User: The target is a UPAR/Ly6 domain-containing protein from Strongyloidea: MKITFPALLQSIIVYSISSVTSLLDCYHGFVGRMQVSLEDDFIPVNETRVCAAYLCIKVVVHAGIDDDNVFQQGISSRCGYTGGDRAACSRIDGCTSISVYDGMTGNFSFCCCHTPNCNRATDGELESIYAETRRKKDVSMSSSSHLFYFSLLLIPPTLMLC

The starting nanobody is: DVQLVESGGGLVNPGGSLRLSCAASGRSLSDRIVGWFRQAPGKEREFVVAISGDDDINDAVSLEGRFTISRDNAKNTVYLQINSLRPEDTAVYYCASGSPSFWGGYRNPELYPYWGQGTLVTVSS

The predicted pose of the binder on its target:
């Protein structure tokens, strides 16, 4: 009895494919706003593309500031390609709060999701984020710029001691 | 202070190549977004190409891949390789350094806090 090469190849291919997780369509990029200097107006940013990965990552940037004093708010979206991304997301059900992300200090929600396009930024999320800042900015602009951003970060000044 | 210094500009024949350098002092570029921009006489500054801290590269589609960016962290330097030079590539070329976290805004020059003084590339007609 001869085993045909096509049947063996199909079995190997099916076995190989079944051991690989399905890829999802995700968003990659940022939708939000940035402020390069505390005296400047906010500059809107809307740069996204589609990518494919094992999971989607959404980072809600409630308030983030880097060591150049660039402040930003919005939705940072990316594909979860790496084993590190999968490991981090296996420990998270939905979202977790973090205070340091990608060279920024601030208030962030790190979110993992596993359905197509689940990390898309929505207008409701953006409006909610921006509303947090308007009142606090008006009160804090008579103060030092570092105190303004610490207030937006919801970190007591005594803990930051910068 | 952070300082960016471009070099490598000059006069070149059409079809030629140049490599521009952007050397940084006062900070490491190793995890930063670095962008190249250019400004031709009488025109607005335009985006050329950027490299992220993770070495993802995004270029202007209209430049058809003739512009290649690379990073040498040991020298704290970013390079722009320009191939198949055309007279319309004549411009002052600027490098700019941004935050690692604003990757979505890399095409907008207003979002870069640090800029070099520029280096002139002239392509003879």
């Amino acid at each position: 009895m001869k085993i045909t090469f096509p049947a063996l190849l199909q079995s190997i291919i099916v076995y190989s494919i079944s051991s690989v997780t399905s890829l999802l369509d995700c968003y990659h990029g940022f939708v939000g706003r940035m402020q390069v200097s505390l005296e400047d107006d906010f500059i809107p940013v809307n740069e996204t593309r589609v990518c494919a990965a094992y999971l989607c990552i959404k980072v809600v940037v409630h308030a983030g500031i880097d060591d150049d004093n660039v402040f930003q708010q919005g939705i940072s979206s990316r594909c979860g390609y790496t084993g590190g991304d999968r490991a981090a997301c296996s420990r998270i059900d939905g979202c977790t709060s973090i205070s340091v992300y990608d060279g920024m200090t601030g208030n962030f929600s790190f979110c993992c999701c596993h359905t197509p396009n689940c990390n898309r930024a929505t207008d409701g999320e953006l409006e909610s984020i921006y509303a947090e800042t308007r009142r606090k900015k008006d009160v804090s602009m008579s103060s030092s710029s570092h105190l303004f951003y610490f207030s937006l970060l919801l970190i007591p000044p005594t803990l930051m001691l910068c | 202070d952070v300082q960016l210094v471009e070099s490598g500009g000059g006069l070149v024949n059409p079809g030629g190549s140049l490599r521009l350098s952007c050397a940084a002092s006062g900070r490491s570029l190793s995890d930063r977004i670095v962008g190249w921009f250019r400004q031709a006489p009488g025109k607005e500054r335009e985006f050329v190409v950027a490299i992220s801290g993770d070495d993802d590269i995004n270029d202007a589609v209209s430049l058809e891949g003739r512009f290649t960016i690379s990073r040498d962290n040991a020298k704290n330097t970013v390079y722009l390789q320009i191939n198949s030079l055309r007279p319309e590539d004549t411009a002052v070329y600027y490098c700019a350094s941004g935050s690692p976290s604003f990757w979505g805004g890399y095409r907008n020059p207003e979002l870069y806090p640090y800029w070099g003084q520029g280096t002139l590339v002239t392509v003879s007609s």

Where do they meet?

Reply: The target offers hydrophobic strand residues, including Phe30, Met34 and Ile43, along with polar Gln72 and an acidic run from Asp66 to Asp68. The nanobody reaches the site mainly through CDR3, while its CDR1 residues Arg27 and Arg32 pair with Asp67 and Asp68. Numbering is sequential along each chain. Every structure and binding outcome here is predicted, not measured.

User: What is F102L/E110R likely to do to binding?

Reply: Likely enhance it, so this becomes the working design. In CDR3, Arg110 packs against target Ile43, which glutamate only grazed, while Leu102 makes less contact with target Met34 than phenylalanine did. Binder Ser101 gains hydrogen bonds to target Asp66 and Gln72. Removing a negative charge may suit this acidic target, but neither mutation can be credited alone.

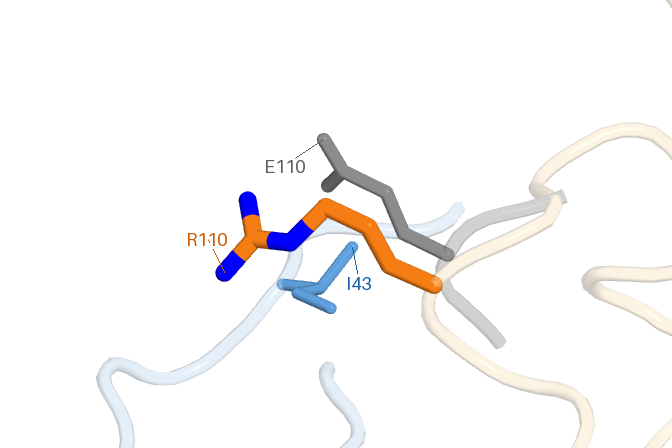
E110R beside target Ile43, with the old side chain gray, the new one orange and target residues blue. Each close-up shows one of several predicted models, with close polar atoms joined by dashes; some don't hold up in repeat predictions, and the text doesn't count them.

User: How does L102F/R110D alter the interaction?

Reply: The predicted interaction is diminished. Phe102 regains its packing on target Met34, but Asp110 hardly reaches target Ile43, and binder Ser101 loses its new hydrogen bonds. This nearly reverses the previous step, so the working design keeps Leu102 and Arg110.

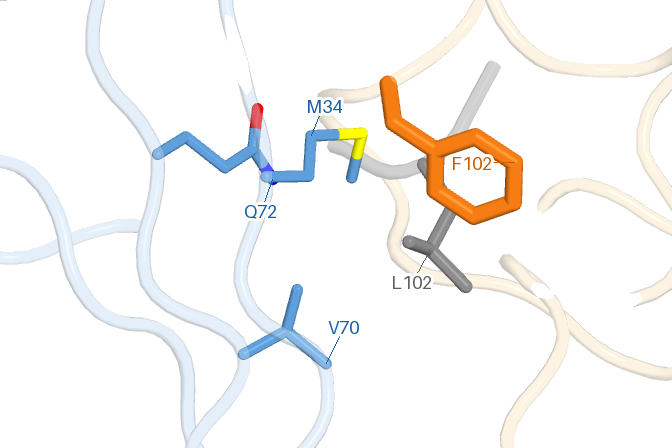
L102F with target Met34, Val70 and Gln72.

User: Suppose someone swapped in S99R. Would that be an upgrade?

Reply: No, a predicted downgrade. Binder Ser99 hydrogen-bonds to target Asp66 and, through the backbone, to Asp68. Arginine gives up both for a salt bridge with Asp67. A small polar residue seems to fit here better than a long one, even with a complementary charge.

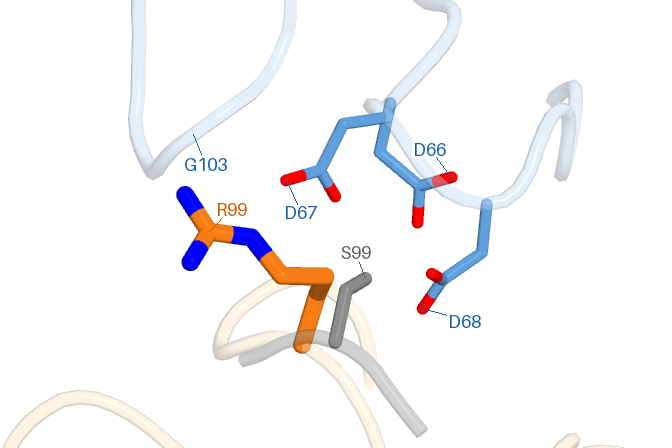
S99R with target Asp66, Asp67 and Asp68.

User: What is W103L likely to do?

Reply: Likely enhance binding, and it joins the working design. Binder Trp103 has no stable target contact at this point, whereas leucine nestles against target Phe30, Gln72 and Met104 and makes a backbone hydrogen bond to Gln72. Neighboring binder Leu102 now packs on target Met34 too. The smaller hydrophobic side chain probably lets the loop settle into the site.

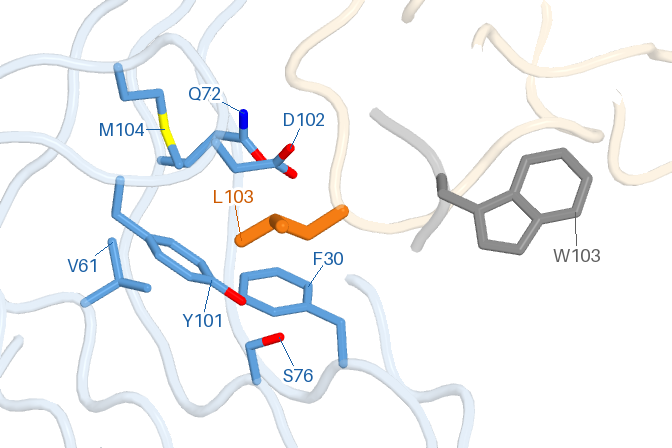
W103L with target Phe30, Gln72 and Met104.

User: How does S101F alter the interaction?

Reply: It is sharply diminished in the prediction. Binder Ser101 hydrogen-bonds to the backbone of target Asp102 and Gly103. Phenylalanine rests against those residues but has no hydroxyl to bond with them, which may explain the drop. Binder Arg27 also loses its salt bridge to target Asp68.

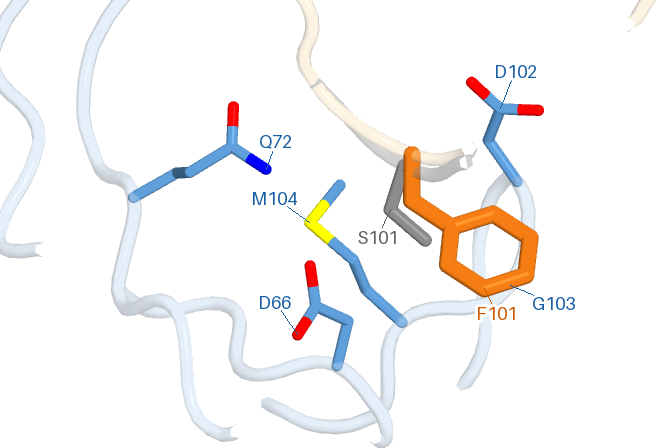
S101F with target Asp66, Asp102 and Gly103.

User: Would I33T/P100S/L111A be an upgrade?

Reply: No, the model makes it a downgrade. Binder Ala111 only skims target Met34 and Ile43, where leucine packed, and Ser100 loses proline's faint contact with target Asp68. CDR1 position 33 has no lasting target contact either way. Lost packing or altered loop shape could be responsible, and this design cannot separate them.

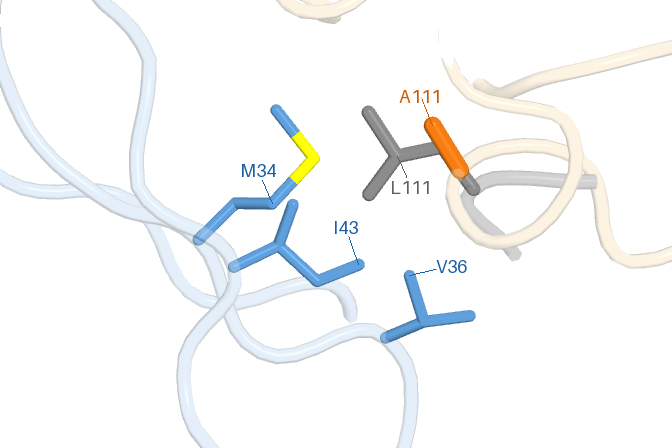
L111A with target Met34, Val36 and Ile43.

User: What would S99A/L102I/Y106K likely do to binding?

Reply: Likely diminish it greatly. Binder Ala99 cannot make serine's hydrogen bond to target Asp66, and binder Ser101 loses its bond to the backbone of target Asp102. Ile102 still packs on target Met34, and position 106 remains on the fringe of target Glu47. The missing hydrogen bonds are plausible causes, though any of the mutations could contribute.

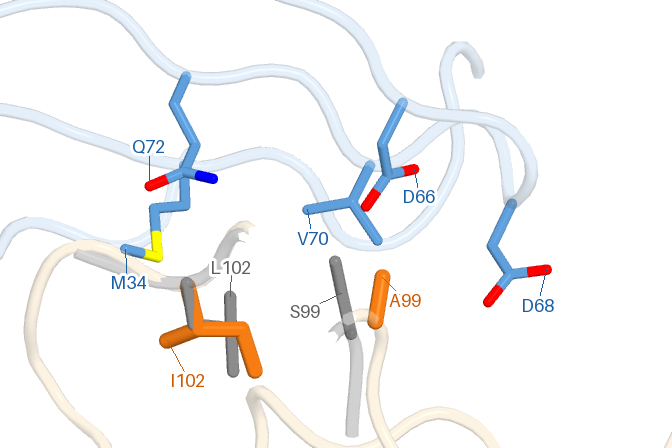
S99A and L102I with target Met34, Asp66 and Asp68.

User: How does I33T/R107T change the interaction?

Reply: It is predicted to weaken. Neither original residue holds a steady target contact in the working design, and Thr107 merely brushes target Glu47. Binder Asp56 even gains a hydrogen bond to target His28, so the contacts don't explain the result. I33T appears in both this design and an earlier weaker one, but never alone.

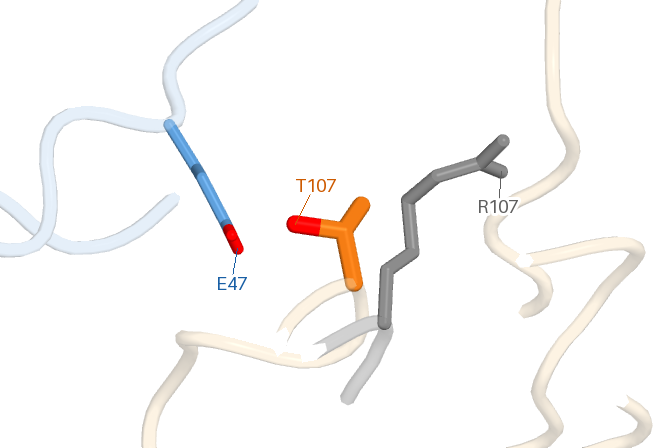
R107T beside target Glu47.

User: Suppose L29I/G98A/L111A went in. An upgrade?

Reply: Yes, a predicted upgrade, and all three enter the working design. Binder Ala111 keeps the packing on target Met34 but gives up Ile43, Ala98 lightly touches target Asp68, and position 29 has no steady contact before or after. Binder Arg27 gains a salt bridge to target Asp67, and Ser99 trades its hydrogen bond to Asp66 for a backbone bond to Asp68. The credit can't be divided, but L111A, seen earlier in a weaker design, is evidently tolerated in this company.

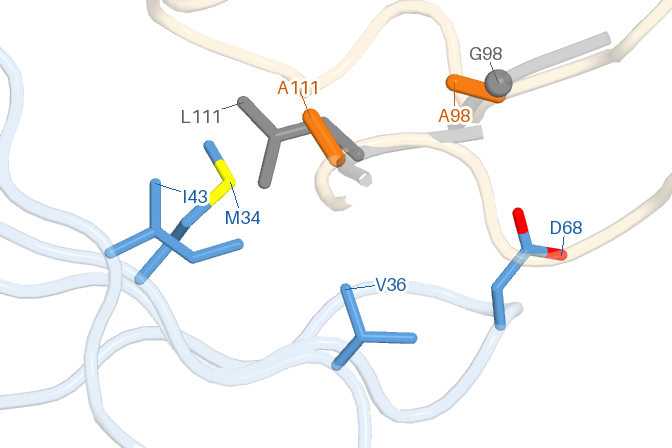
L111A and G98A with target Met34, Ile43 and Asp68.

User: What is R32Q likely to do?

Reply: Likely diminish binding a great deal. Binder Arg32 forms a salt bridge with target Asp68, while neutral glutamine finds no stable partner. Binder Arg27 also loses its bridge to target Asp67, suggesting that Arg32 helps hold CDR1 against the acidic loop.

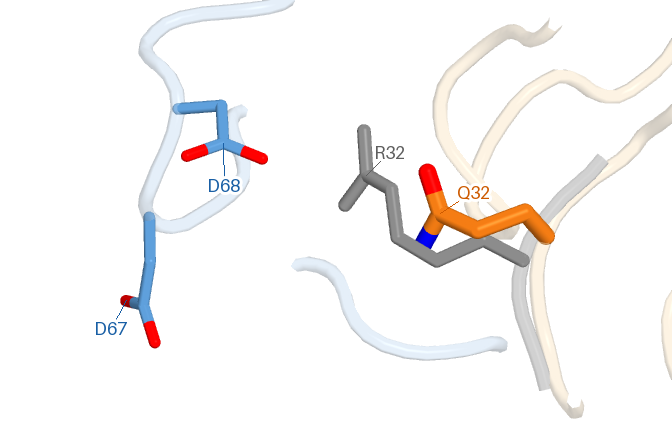
R32Q with target Asp67 and Asp68.

User: How does L103K alter the interaction?

Reply: The modelled interaction is greatly diminished. Binder Lys103 still touches target Phe30 and forms a salt bridge with target Asp102, but loses leucine's packing on Gln72, Ser76 and Met104 and the backbone bond to Gln72. A charge pair seems a poor substitute for that snug fit.

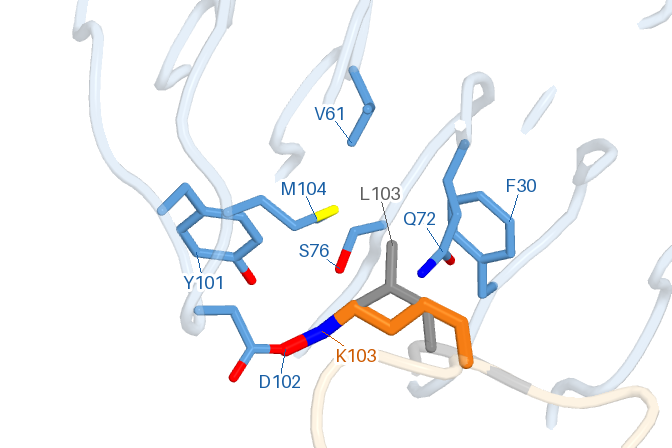
L103K with target Phe30, Gln72, Asp102 and Met104.

User: Would R32K be an upgrade?

Reply: No, a predicted downgrade, though milder than glutamine. Binder Lys32 keeps the positive charge yet scarcely reaches target Asp68, and binder Arg27 again loses its bridge to Asp67. Charge probably helps, but the salt bridge seems to need arginine's reach and its broad, hydrogen-bonding tip.

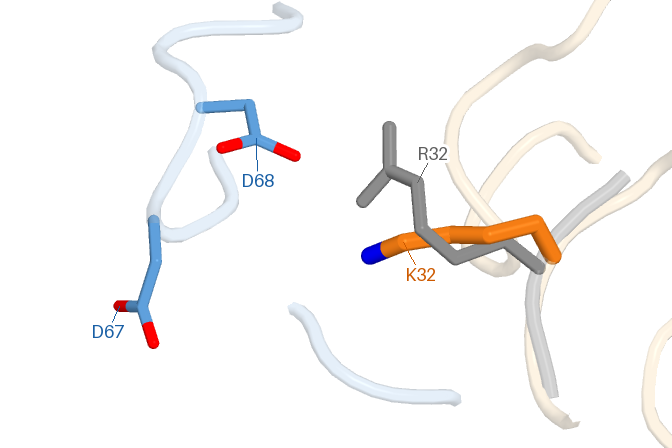
R32K with target Asp67 and Asp68.

User: What is A111K likely to do to binding?

Reply: Likely diminish it severely. Binder Lys111 keeps alanine's contact with target Met34 and extends to Val45, while binder Tyr114 stops packing on target Asp68. The extra contact probably comes at the cost of placing a charge among hydrophobic side chains with no salt bridge to offset it.

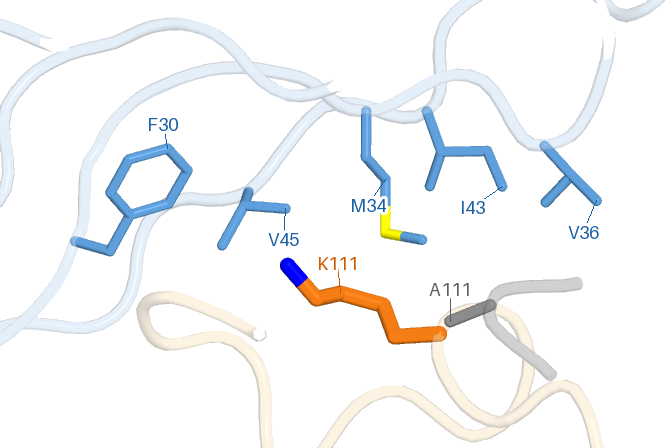
A111K with target Met34, Ile43 and Val45.

User: How does R110N affect the interaction?

Reply: It leaves the predicted interaction about the same, and Arg110 stays. Binder Asn110 packs on target Ile43 just as arginine does, so a positive charge seems unnecessary here. Glutamate and aspartate both made only glancing contact with Ile43, although those designs also differed at binder position 102.

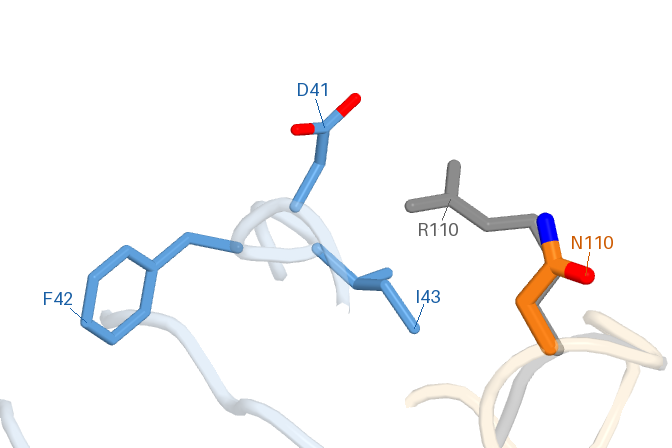
R110N with target Asp41, Phe42 and Ile43.

User: Suppose someone swapped in L103W. Would that be an upgrade?

Reply: No, a large predicted downgrade. This time binder Trp103 does engage, packing on target Phe30, Val61, Tyr101 and Met104 and hydrogen-bonding to target Asp102. But leucine's packing and backbone bond with target Gln72 vanish, as does the backbone bond from binder Gly105 to target Glu47. The bulky ring may push the loop out of its preferred position.

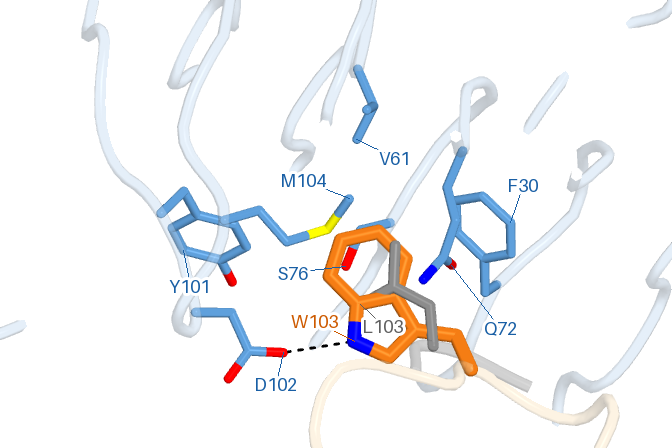
L103W with target Phe30, Val61, Gln72, Tyr101 and Met104.

User: Which design comes out best overall?

Reply: The one carrying L29I/G98A/F102L/W103L/E110R/L111A. It is predicted to bind far better than the start, and its modelled interface is confident.

Its sequence is: DVQLVESGGGLVNPGGSLRLSCAASGRSISDRIVGWFRQAPGKEREFVVAISGDDDINDAVSLEGRFTISRDNAKNTVYLQINSLRPEDTAVYYCASASPSLLGGYRNPRAYPYWGQGTLVTVSS

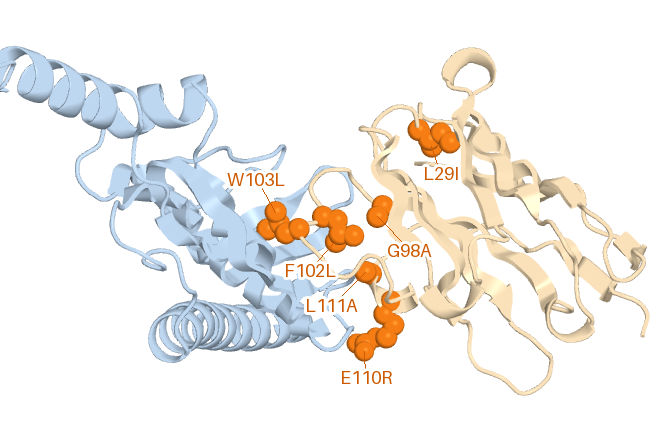
The final complex, with the target pale blue, the binder pale orange and side chains that differ from the start as orange spheres.

User: So what does this target want from a binder?

Reply: The predictions favor leucine at binder position 103, fitted against target Phe30, Gln72 and Met104, with a backbone bond to Gln72. They favor arginine at binder position 32, working alongside Arg27 on target Asp67 and Asp68, and small hydrogen-bonding serines at binder positions 99 and 101. Binder Leu102 and Ala111 cover target Met34, though neither was tested alone, and position 110 can meet target Ile43 with arginine or asparagine.

They disfavor tryptophan or lysine at binder position 103, bulky replacements at 99 or 101, glutamine or lysine at 32, lysine at 111 and, less certainly, an acidic residue at 110. Although the site is acidic, added positive charge is no general remedy: the models prefer close fit and preserved hydrogen bonds to a new salt bridge that displaces them.